Our target was a heavy-metal-associated domain-containing protein from a Candidatus Fermentithermobacillaceae bacterium, or possibly one domain of it.

Target sequence: MKAQTYMLQDLNCPNCAAKLQKAVAGLPGVSEARVSFGTGALNVQFDEAVLDEQKIKDTVRKFNLEILTVLPGRAK

Starting nanobody: QVQLVESGGGLVQPGGSLRLSCAASGSISSMDVVGWYRQAPGEQRESVASMIDPDTLLYADSVKGRFTISRDNAKNTVALQMNSLKPEDTAVYYCHAVRMLTYGVAHYWGQGTQVTVSS

Modelled complex:
């Protein structure tokens, strides 16, 4: 399992954050996904053997969002 | 446990249409994401279509304009209307559902239905 935090640009609406959260959670191999609207942080825990990180990034871009930086997440 | 069962696959000529249906043992309306994946021989399983809510539908670029995902809560089914089928669409198609839990994500898969597009 890998945990990553994606810092997002232009996350301006709570409903969009909720939809992004569901979209990322829906990727096979994702065990946790949380979008924090206040900080613009997307926290994902996923199985690297199943899911390529690029799929997470592609999903974010489908919502017309940009990733500013990628940080290590905290595994739970 | 939620069980998903696909139907509607078969053999069709290029340019033809098929409608796949996915029946669920639990309530489909309680799922956070429903969708369809496909896997051709020797390939990795790939996303075809996903529904997050009625206004948020995601399609693979290769199927946009040809495939339509829909959900019928009264019948407790998810459907994939496939038009203008091409040989490249030949694959096993899997129904997929996702429920977000307080402490994680649950993924459910059907057994798959074969779609073959061949002259």
């Amino acid at each position: 399992m890998k945990a990553q935090t994606y810092m997002l640009q232009d996350l301006n609406c709570p409903n969009c954050a909720a939809k992004l959260q569901k979209a990322v959670a829906g990727l096979p191999g994702v065990s946790e996904a949380r979008v924090s609207f206040g900080t613009g942080a997307l926290n994902v825990q996923f199985d690297e053997a199943v899911l390529d990180e690029q799929k997470i990034k592609d999903t974010v871009r489908k919502f017309n969002l940009e990733i500013l930086t990628v940080l290590p997440g905290r595994a739970k | 446990q939620v069980q998903l069962v696909e139907s509607g696959g078969g053999l069709v000529q290029p340019g033809g249409s098929l409608r796949l249906s996915c029946a669920a043992s639990g309530s489909i309306s309680s799922m956070d994401v429903v969708g369809w994946y496909r896997q051709a021989p020797g390939e990795q399983r790939e996303s075809v279509a996903s529904m997050i809510d009625p206004d948020t539908l995601l399609y693979a670029d290769s199927v946009k304009g040809r495939f339509t995902i829909s959900r019928d809560n009264a019948k407790n089914t998810v459907a994939l209307q496939m038009n203008s089928l091409k040989p490249e669409d030949t694959a096993v198609y899997y129904c997929h559902a996702v429920r977000m839990l307080t402490y994680g994500v649950a993924h459910y898969w059907g057994q798959g239905t074969q779609v073959t597009v061949s002259s």

The site took in the target's helical stretch from Lys19 to Gly26, the following loop and strand through Ser31, and a second helical patch from Arg61 to Phe63. Numbering runs sequentially along each chain, not by an antibody scheme.

All structures, and the effects of all mutations, were computed predictions rather than measurements. Each variant was made by mutating the best nanobody so far, which we'll call the parent sequence.

## Variant 1

We began with Asp32→Tyr/Asp53→Gln/Leu101→Asp. Asp32, in CDR1, had a salt bridge to the target's Lys22, while Asp53 and Leu101 only grazed target Lys19 and Arg34, respectively.

The variant scored far below the parent sequence and could not be placed reliably on the target. Removing two acids beside lysines may have been costly, though neither mutation was tested alone.

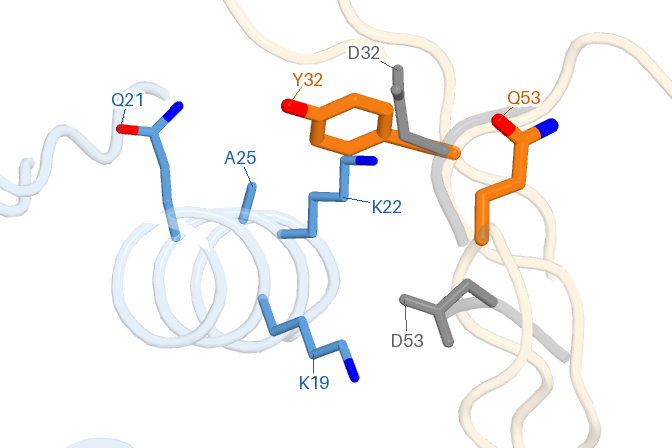
Asp32→Tyr/Asp53→Gln near target Lys19 and Lys22, with old side chains gray, new ones orange and target residues blue. Only one of the repeated predictions is pictured each time, with dashes for its possible hydrogen bonds; only those that persist from model to model count as bonds in the text.

## Variant 2

Next came Ile52→Leu/Thr56→Leu/Val105→Leu. In CDR2, Ile52 rested on target Lys22 and Ala23, and Thr56 hydrogen-bonded to target Lys19. In CDR3, Val105 lay against target Ala25 and Ser31, pairing backbones with the latter.

Predicted affinity was much lower, and no dependable complex emerged. These swaps look mild, but each moves a side chain's branch point outward, which may have spoiled the fit.

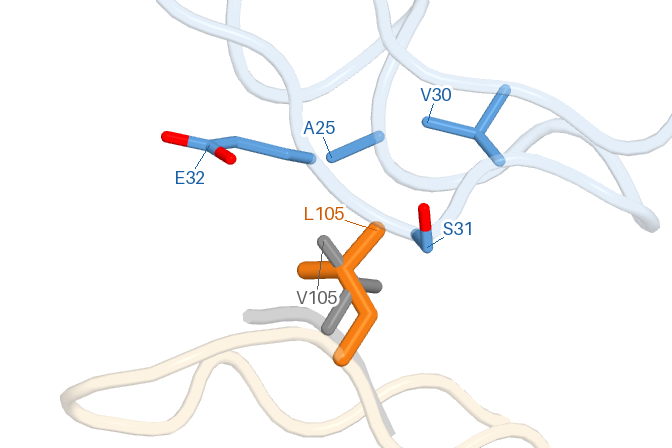
Val105→Leu beside target Ala25, Val30 and Ser31.

## Variant 3

Val98→Ile/Met100→Phe/Thr102→Ser all fell in CDR3. Val98 covered target Gly26, Met100 lay along target Gln21, Lys22 and Ala25, and Thr102's backbone hydrogen-bonded to target Arg34.

Together they were expected to hurt badly, and the binding geometry was uncertain. A surface of glycine and alanine lets a partner come close, so larger side chains may have lacked room.

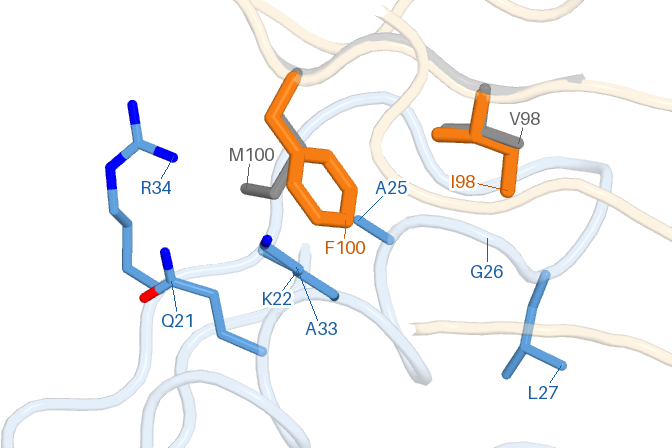
Val98→Ile/Met100→Phe overlaid on the parent's pose, near target Lys22, Ala25 and Gly26.

## Variant 4

Now consider Ile52→Leu/Leu101→Phe/His107→Thr. Ile52 sat on the target helix, and Leu101 brushed target Arg34. His107, in CDR3, touched target Gly26 and hydrogen-bonded to the backbone of target Ala25 and Val30.

This nanobody was predicted to bind far more weakly, with no clear placement. Threonine may have been too short to reach histidine's partners.

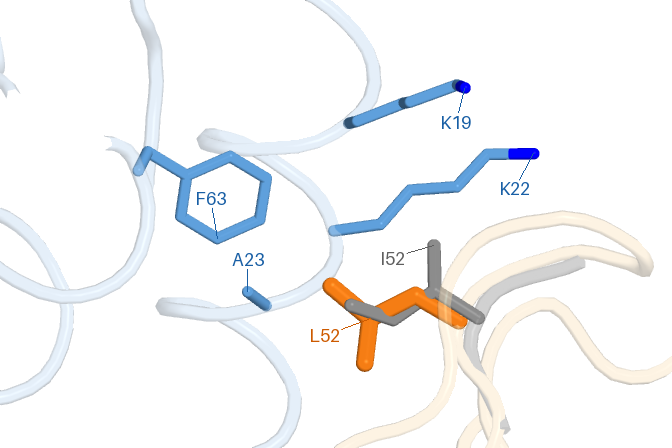
Ile52→Leu overlaid on the parent's pose, near target Lys22 and Ala23.

## Variant 5

Asp32→Ala/Ile52→Lys/Tyr103→Asp changed a charge in each CDR. Asp32 and Ile52 both contacted target Lys22, while Tyr103 skimmed target Glu32.

It scored far below the parent sequence. There was no trustworthy complex to inspect, but repulsion was plausible, with a lysine arriving near lysines and an acid near an acid.

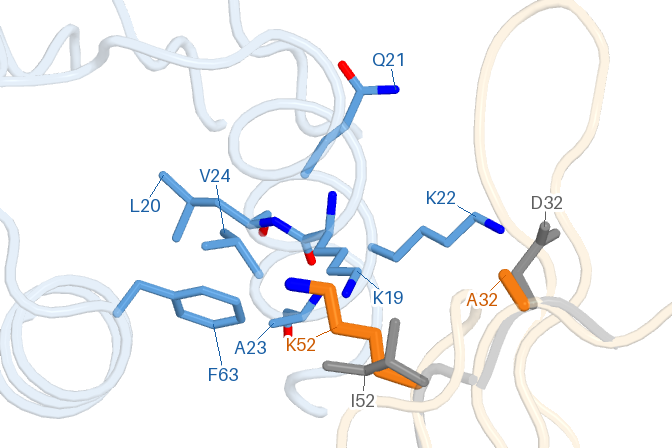
Asp32→Ala/Ile52→Lys overlaid on the parent's pose, near target Lys19, Lys22 and Ala23.

## Variant 6

Val33→Gln changed a single CDR1 residue, one that leaned on target Lys22.

Predicted affinity was higher, and this became the parent sequence. Gln33 kept the contact and added a hydrogen bond to that lysine's backbone, which valine's side chain cannot do. Elsewhere in the binder, Ile52's backbone bonded to target Lys22 and Leu58 reached target Phe63, while Asp32 lost its salt bridge. The longer, polar side chain apparently helped seat this version of the nanobody.

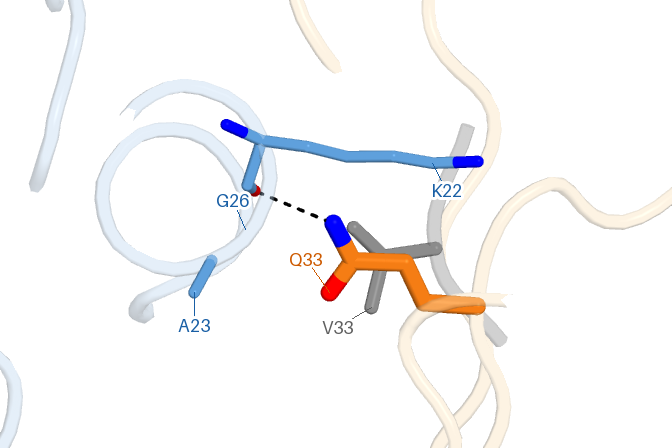
Val33→Gln beside target Lys22, Ala23 and Gly26.

## Variant 7

Met31→Phe/Gln33→Val/Arg99→Lys removed that glutamine from target Lys22 and changed two residues with no lasting target contact.

The combination was expected to hurt, so Gln33 stayed. Val33 touched target Lys22 without the hydrogen bond, and binder Leu58 left target Lys62 and Phe63. Since Phe31 and Lys99 made no steady contact either, the reversion was a likely contributor in this background.

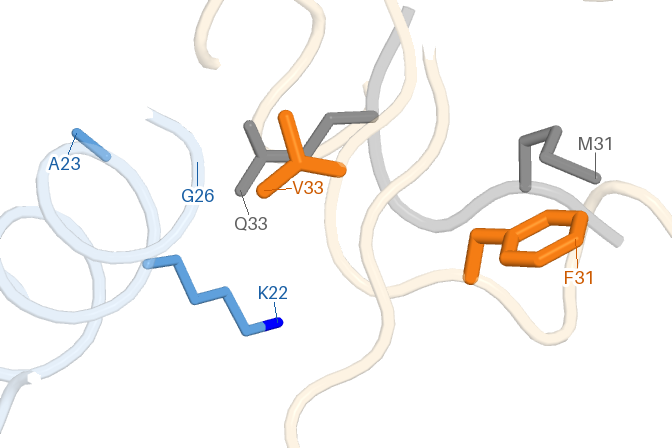
Met31→Phe/Gln33→Val, with target Lys22, Ala23 and Gly26.

## Variant 8

Then came Ile52→Ser/Tyr59→Asn/Met100→Phe. Ile52's side chain now lay against target Lys19 and Ala23, Tyr59 grazed target Lys62, and Met100 rested on target Ala25.

Binding was predicted to be far weaker, and the pose was unresolved. Serine offers little nonpolar surface, and Phe100 had now appeared in two large losses, so either could have mattered.

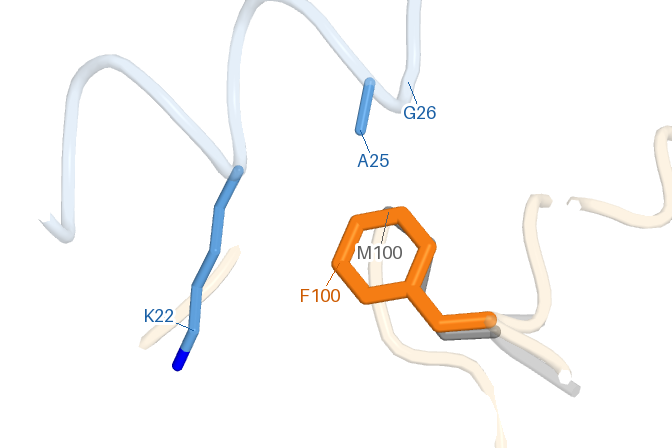
Met100→Phe near target Lys22, Ala25 and Gly26.

## Variant 9

Ile52→Val, alone, trimmed one carbon from the side chain touching target Lys19 and Ala23.

Predicted affinity was essentially unchanged, and the parent sequence kept isoleucine. Val52 settled against target Lys22 and Ala23 without the backbone hydrogen bond. A smaller side chain with the same branching seemed sufficient.

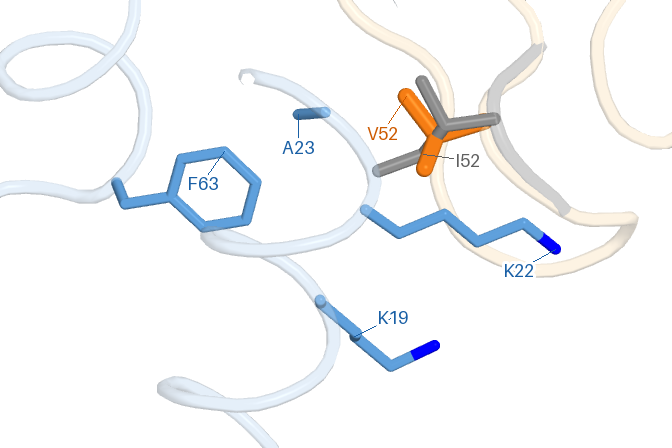
Ile52→Val among target Lys19, Lys22, Ala23 and Phe63.

## Variant 10

Ile52→Trp/Thr56→Ile/His107→Val changed the same helix-facing position and two others. Thr56 hydrogen-bonded to target Lys19 and touched target Phe63, while His107 now lay on target Pro28.

The variant scored far below its parent, without a convincing bound arrangement. Tryptophan may have been too bulky against the helix, although all three mutations altered contact residues.

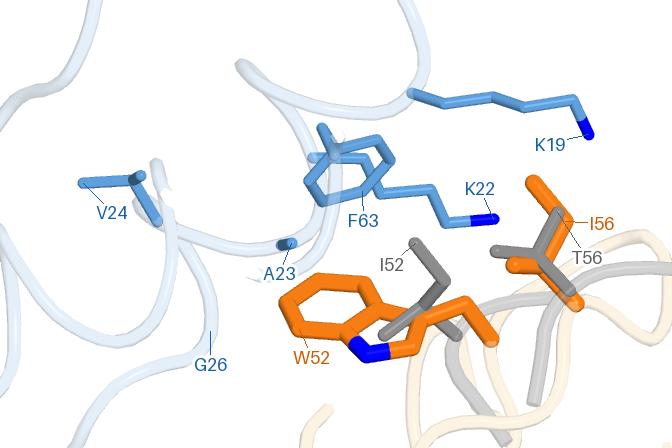
Ile52→Trp/Thr56→Ile overlaid on the parent's pose, near target Lys19, Ala23 and Phe63.

## Variant 11

Thr56→Tyr put an aromatic ring where threonine had met target Lys19 and Phe63.

On its own, it was expected to hurt greatly. Tyr56 still touched both residues but lacked the hydrogen bond, and binder Gln33 and Leu58 lost their packing against target Lys22 and Lys62, respectively. The large ring probably shifted how the nanobody sat.

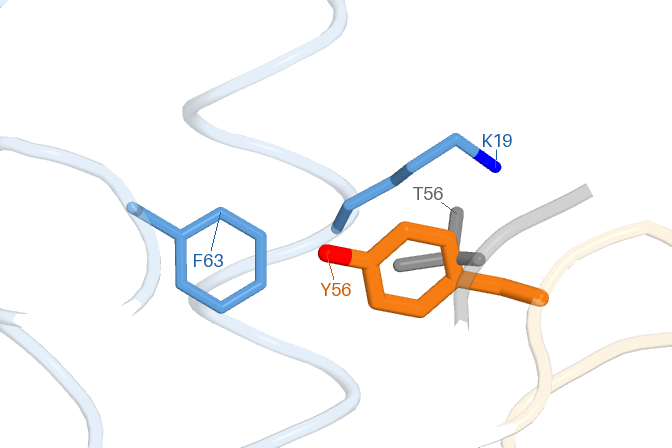
Thr56→Tyr beside target Lys19 and Phe63.

## Variant 12

Asp53→Pro replaced a CDR2 acid that by now formed a salt bridge with target Lys19.

Predicted affinity was far lower. Pro53 made no stable target contact, and although binder Asp55 picked up a bridge to that lysine, binder Thr56 no longer packed against it. The lost charge, proline's constrained backbone, or both could have been responsible.

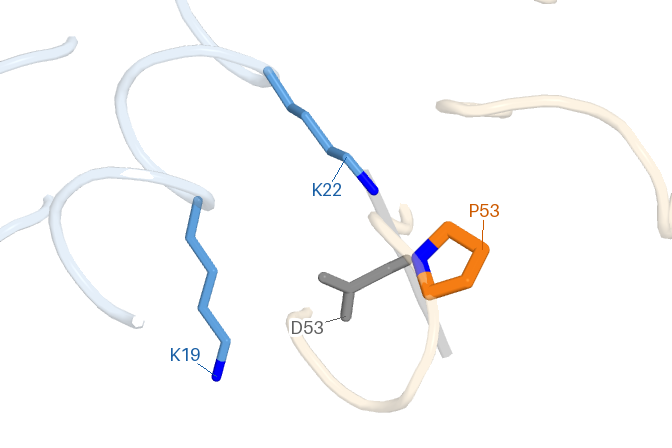
Asp53→Pro near target Lys19 and Lys22.

## Variant 13

Asp32→Asn/Asp55→Ala/Thr56→Gly neutralized acids that lightly touched target Lys22 and Lys19, and removed the side chain meeting target Lys19 and Phe63.

This one scored far below the parent sequence, and its position on the target was uncertain. Glycine may have left a gap and loosened CDR2, while the attraction to the lysines presumably faded.

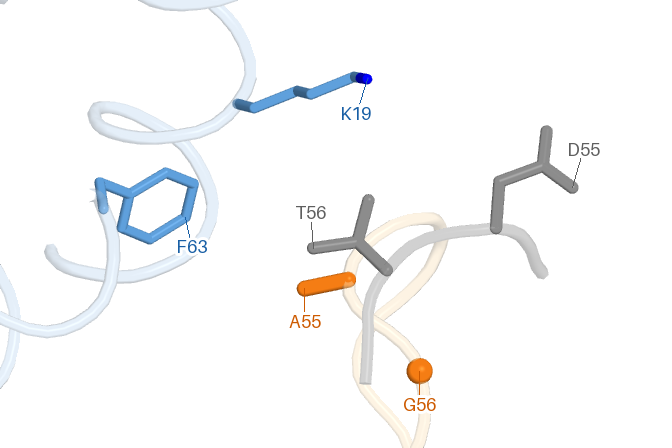
Asp55→Ala/Thr56→Gly near target Lys19 and Phe63.

## Variant 14

Asp53→Ser/Thr56→Val/Tyr59→Ile stayed within CDR2. Asp53 and Thr56 both made polar contacts with target Lys19, and Tyr59 just reached target Lys62.

Much weaker binding was predicted. Ser53 only brushed target Lys22, Val56 touched target Lys19 without a hydrogen bond, and Ile59 had no steady partner. Taking polar partners from that lysine likely outweighed the contacts that binder Val105 regained with target Ala25 and Ser31.

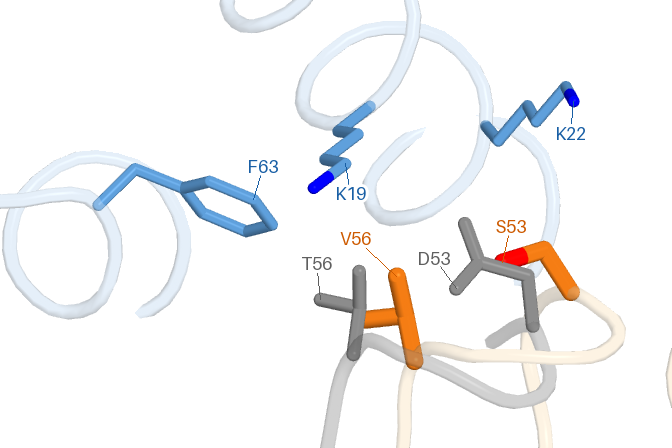
Asp53→Ser/Thr56→Val with target Lys19, Lys22 and Phe63.

## Variant 15

Ile52→Leu/Tyr59→Phe/Met100→Leu made three conservative swaps. Ile52 engaged target Lys19, Lys22 and Ala23, Tyr59 skimmed target Lys62, and Met100 sat on target Ala25.

Predicted affinity came out far lower. Leu52 held only target Ala23, Phe59 and Leu100 made glancing contacts, and binder Asp53 switched its bridge from target Lys19 to Lys22. Every variant with Leu52 had fared badly, suggesting a shape mismatch, though that mutation was never isolated.

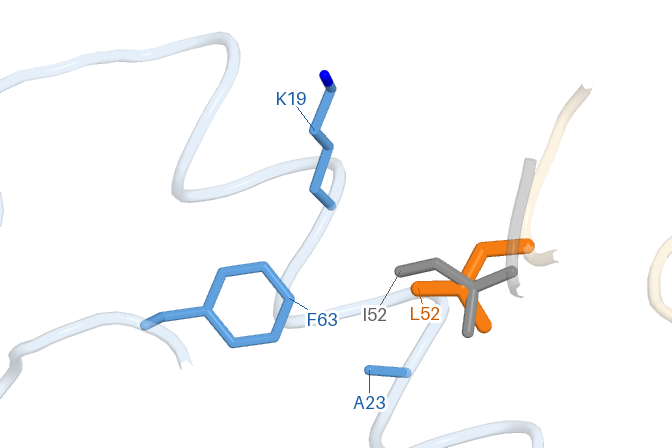
Ile52→Leu beside target Lys19, Ala23 and Phe63.

## Variant 16

In Pro54→Gly/Met100→Leu/Val105→Pro, CDR2 gave up a proline and CDR3 received one. Pro54 had no regular target contact, while Met100 rested on target Ala25 and Val105 grazed it.

The variant was predicted to bind more tightly and became the parent sequence. Leu100 lay against target Lys22 and Ala25, Pro105 made only light contacts, and Gly54 had no steady ones. Binder Asp53 now bridged both target Lys19 and Lys22, although binder Thr56 lost its hydrogen bond. Glycine may have freed the neighbouring acid to settle between the lysines, but the gain belonged to the three mutations together.

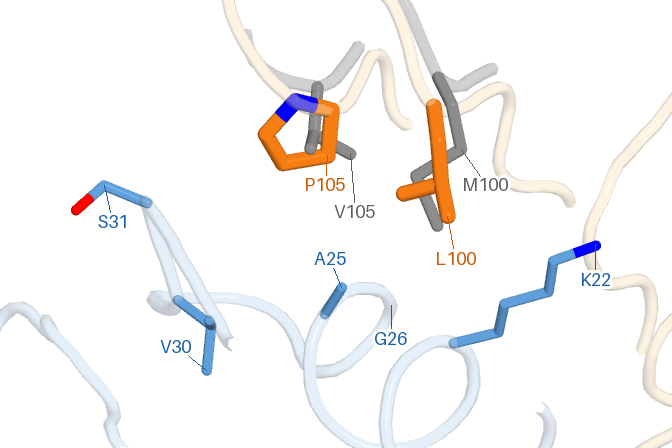
Met100→Leu/Val105→Pro near target Lys22, Ala25, Val30 and Ser31.

## Variant 17

Gln33→Val/Ile52→Val/Arg99→Lys combined mutations we have already seen. Gln33 now only skimmed the target helix, Ile52 sat on target Lys22 and Ala23, and Arg99 had no steady target partner.

It scored above the parent sequence, and all three mutations were carried forward. Val52 touched target Lys19 as well, Val33 grazed target Lys22, and Lys99 remained unengaged. Binder Asp32 recovered its bridge to target Lys22, and binder His96 reached target Pro28. Glutamine may have become dispensable once its hydrogen bond was gone, so a mutation's value seemed to depend on its surroundings.

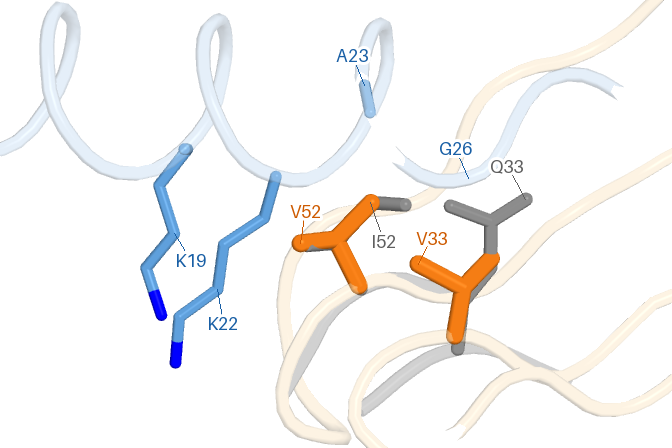
Gln33→Val/Ile52→Val with target Lys19, Lys22, Ala23 and Gly26.

## Variant 18

Take Thr56→Ser/Leu58→Glu/Gly104→Ser. Thr56 lay against target Lys19 and Phe63, Leu58 covered target Lys62 and Phe63, and Gly104 had no persistent contact.

The set was expected to hurt severely and was not kept. Ser56 hydrogen-bonded to target Lys19, Glu58 touched target Lys62, and Ser104 brushed target Ser31. Neither CDR2 replacement packed against target Phe63, suggesting that a hydrogen bond could not make up for lost nonpolar contact.

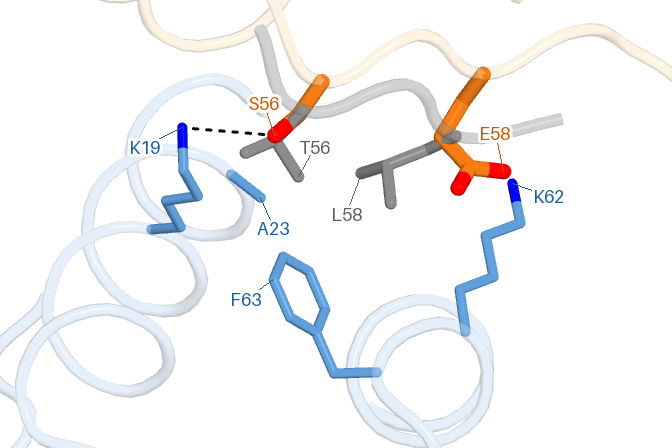
Thr56→Ser/Leu58→Glu near target Lys19, Lys62 and Phe63.

## What the predictions favored

The best design was variant 17, which scored far above the starting nanobody and differed from it by Ile52→Val/Pro54→Gly/Arg99→Lys/Met100→Leu/Val105→Pro. Its interface was predicted with confidence.

Final sequence: QVQLVESGGGLVQPGGSLRLSCAASGSISSMDVVGWYRQAPGEQRESVASMVDGDTLLYADSVKGRFTISRDNAKNTVALQMNSLKPEDTAVYYCHAVKLLTYGPAHYWGQGTQVTVSS

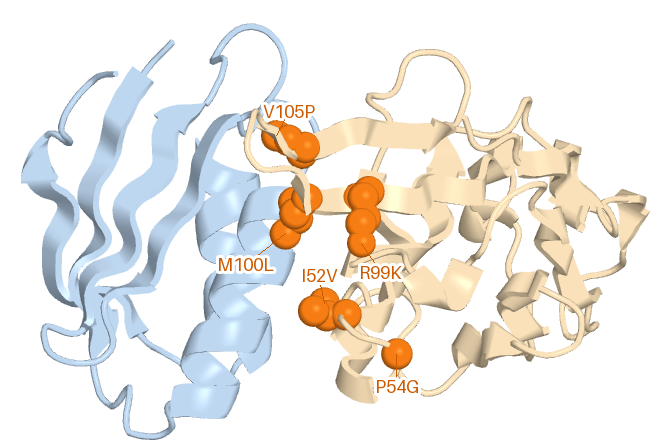
The final complex, with the target pale blue, the binder pale orange and side chains that differ from the start as orange spheres.

So what did this target want? The predictions favored acids around its Lys19 and Lys22. Binder Asp53 bridged both, with Asp55 supporting it at the first and Asp32 at the second, while the framework's Asp61 paired with target Arg61.

They also favored compact packing. On the binder, that meant valine or isoleucine at 52 against the target helix, Thr56 and Leu58 over target Phe63, Val98 on target Gly26, and leucine or methionine at 100 against target Ala25. Binder rings from Tyr37, His96, His107 and Trp109 gathered around target Pro28. The choice of glutamine or valine at binder position 33 appeared to depend on the other loops.

The clearest things to avoid were tyrosine at binder position 56 and proline at 53, each predicted to be very damaging alone. With less certainty, because the mutations came in groups, the predictions also disfavored other replacements for Thr56, phenylalanine at 100, glutamate at 58, and leucine, tryptophan or a polar residue at 52.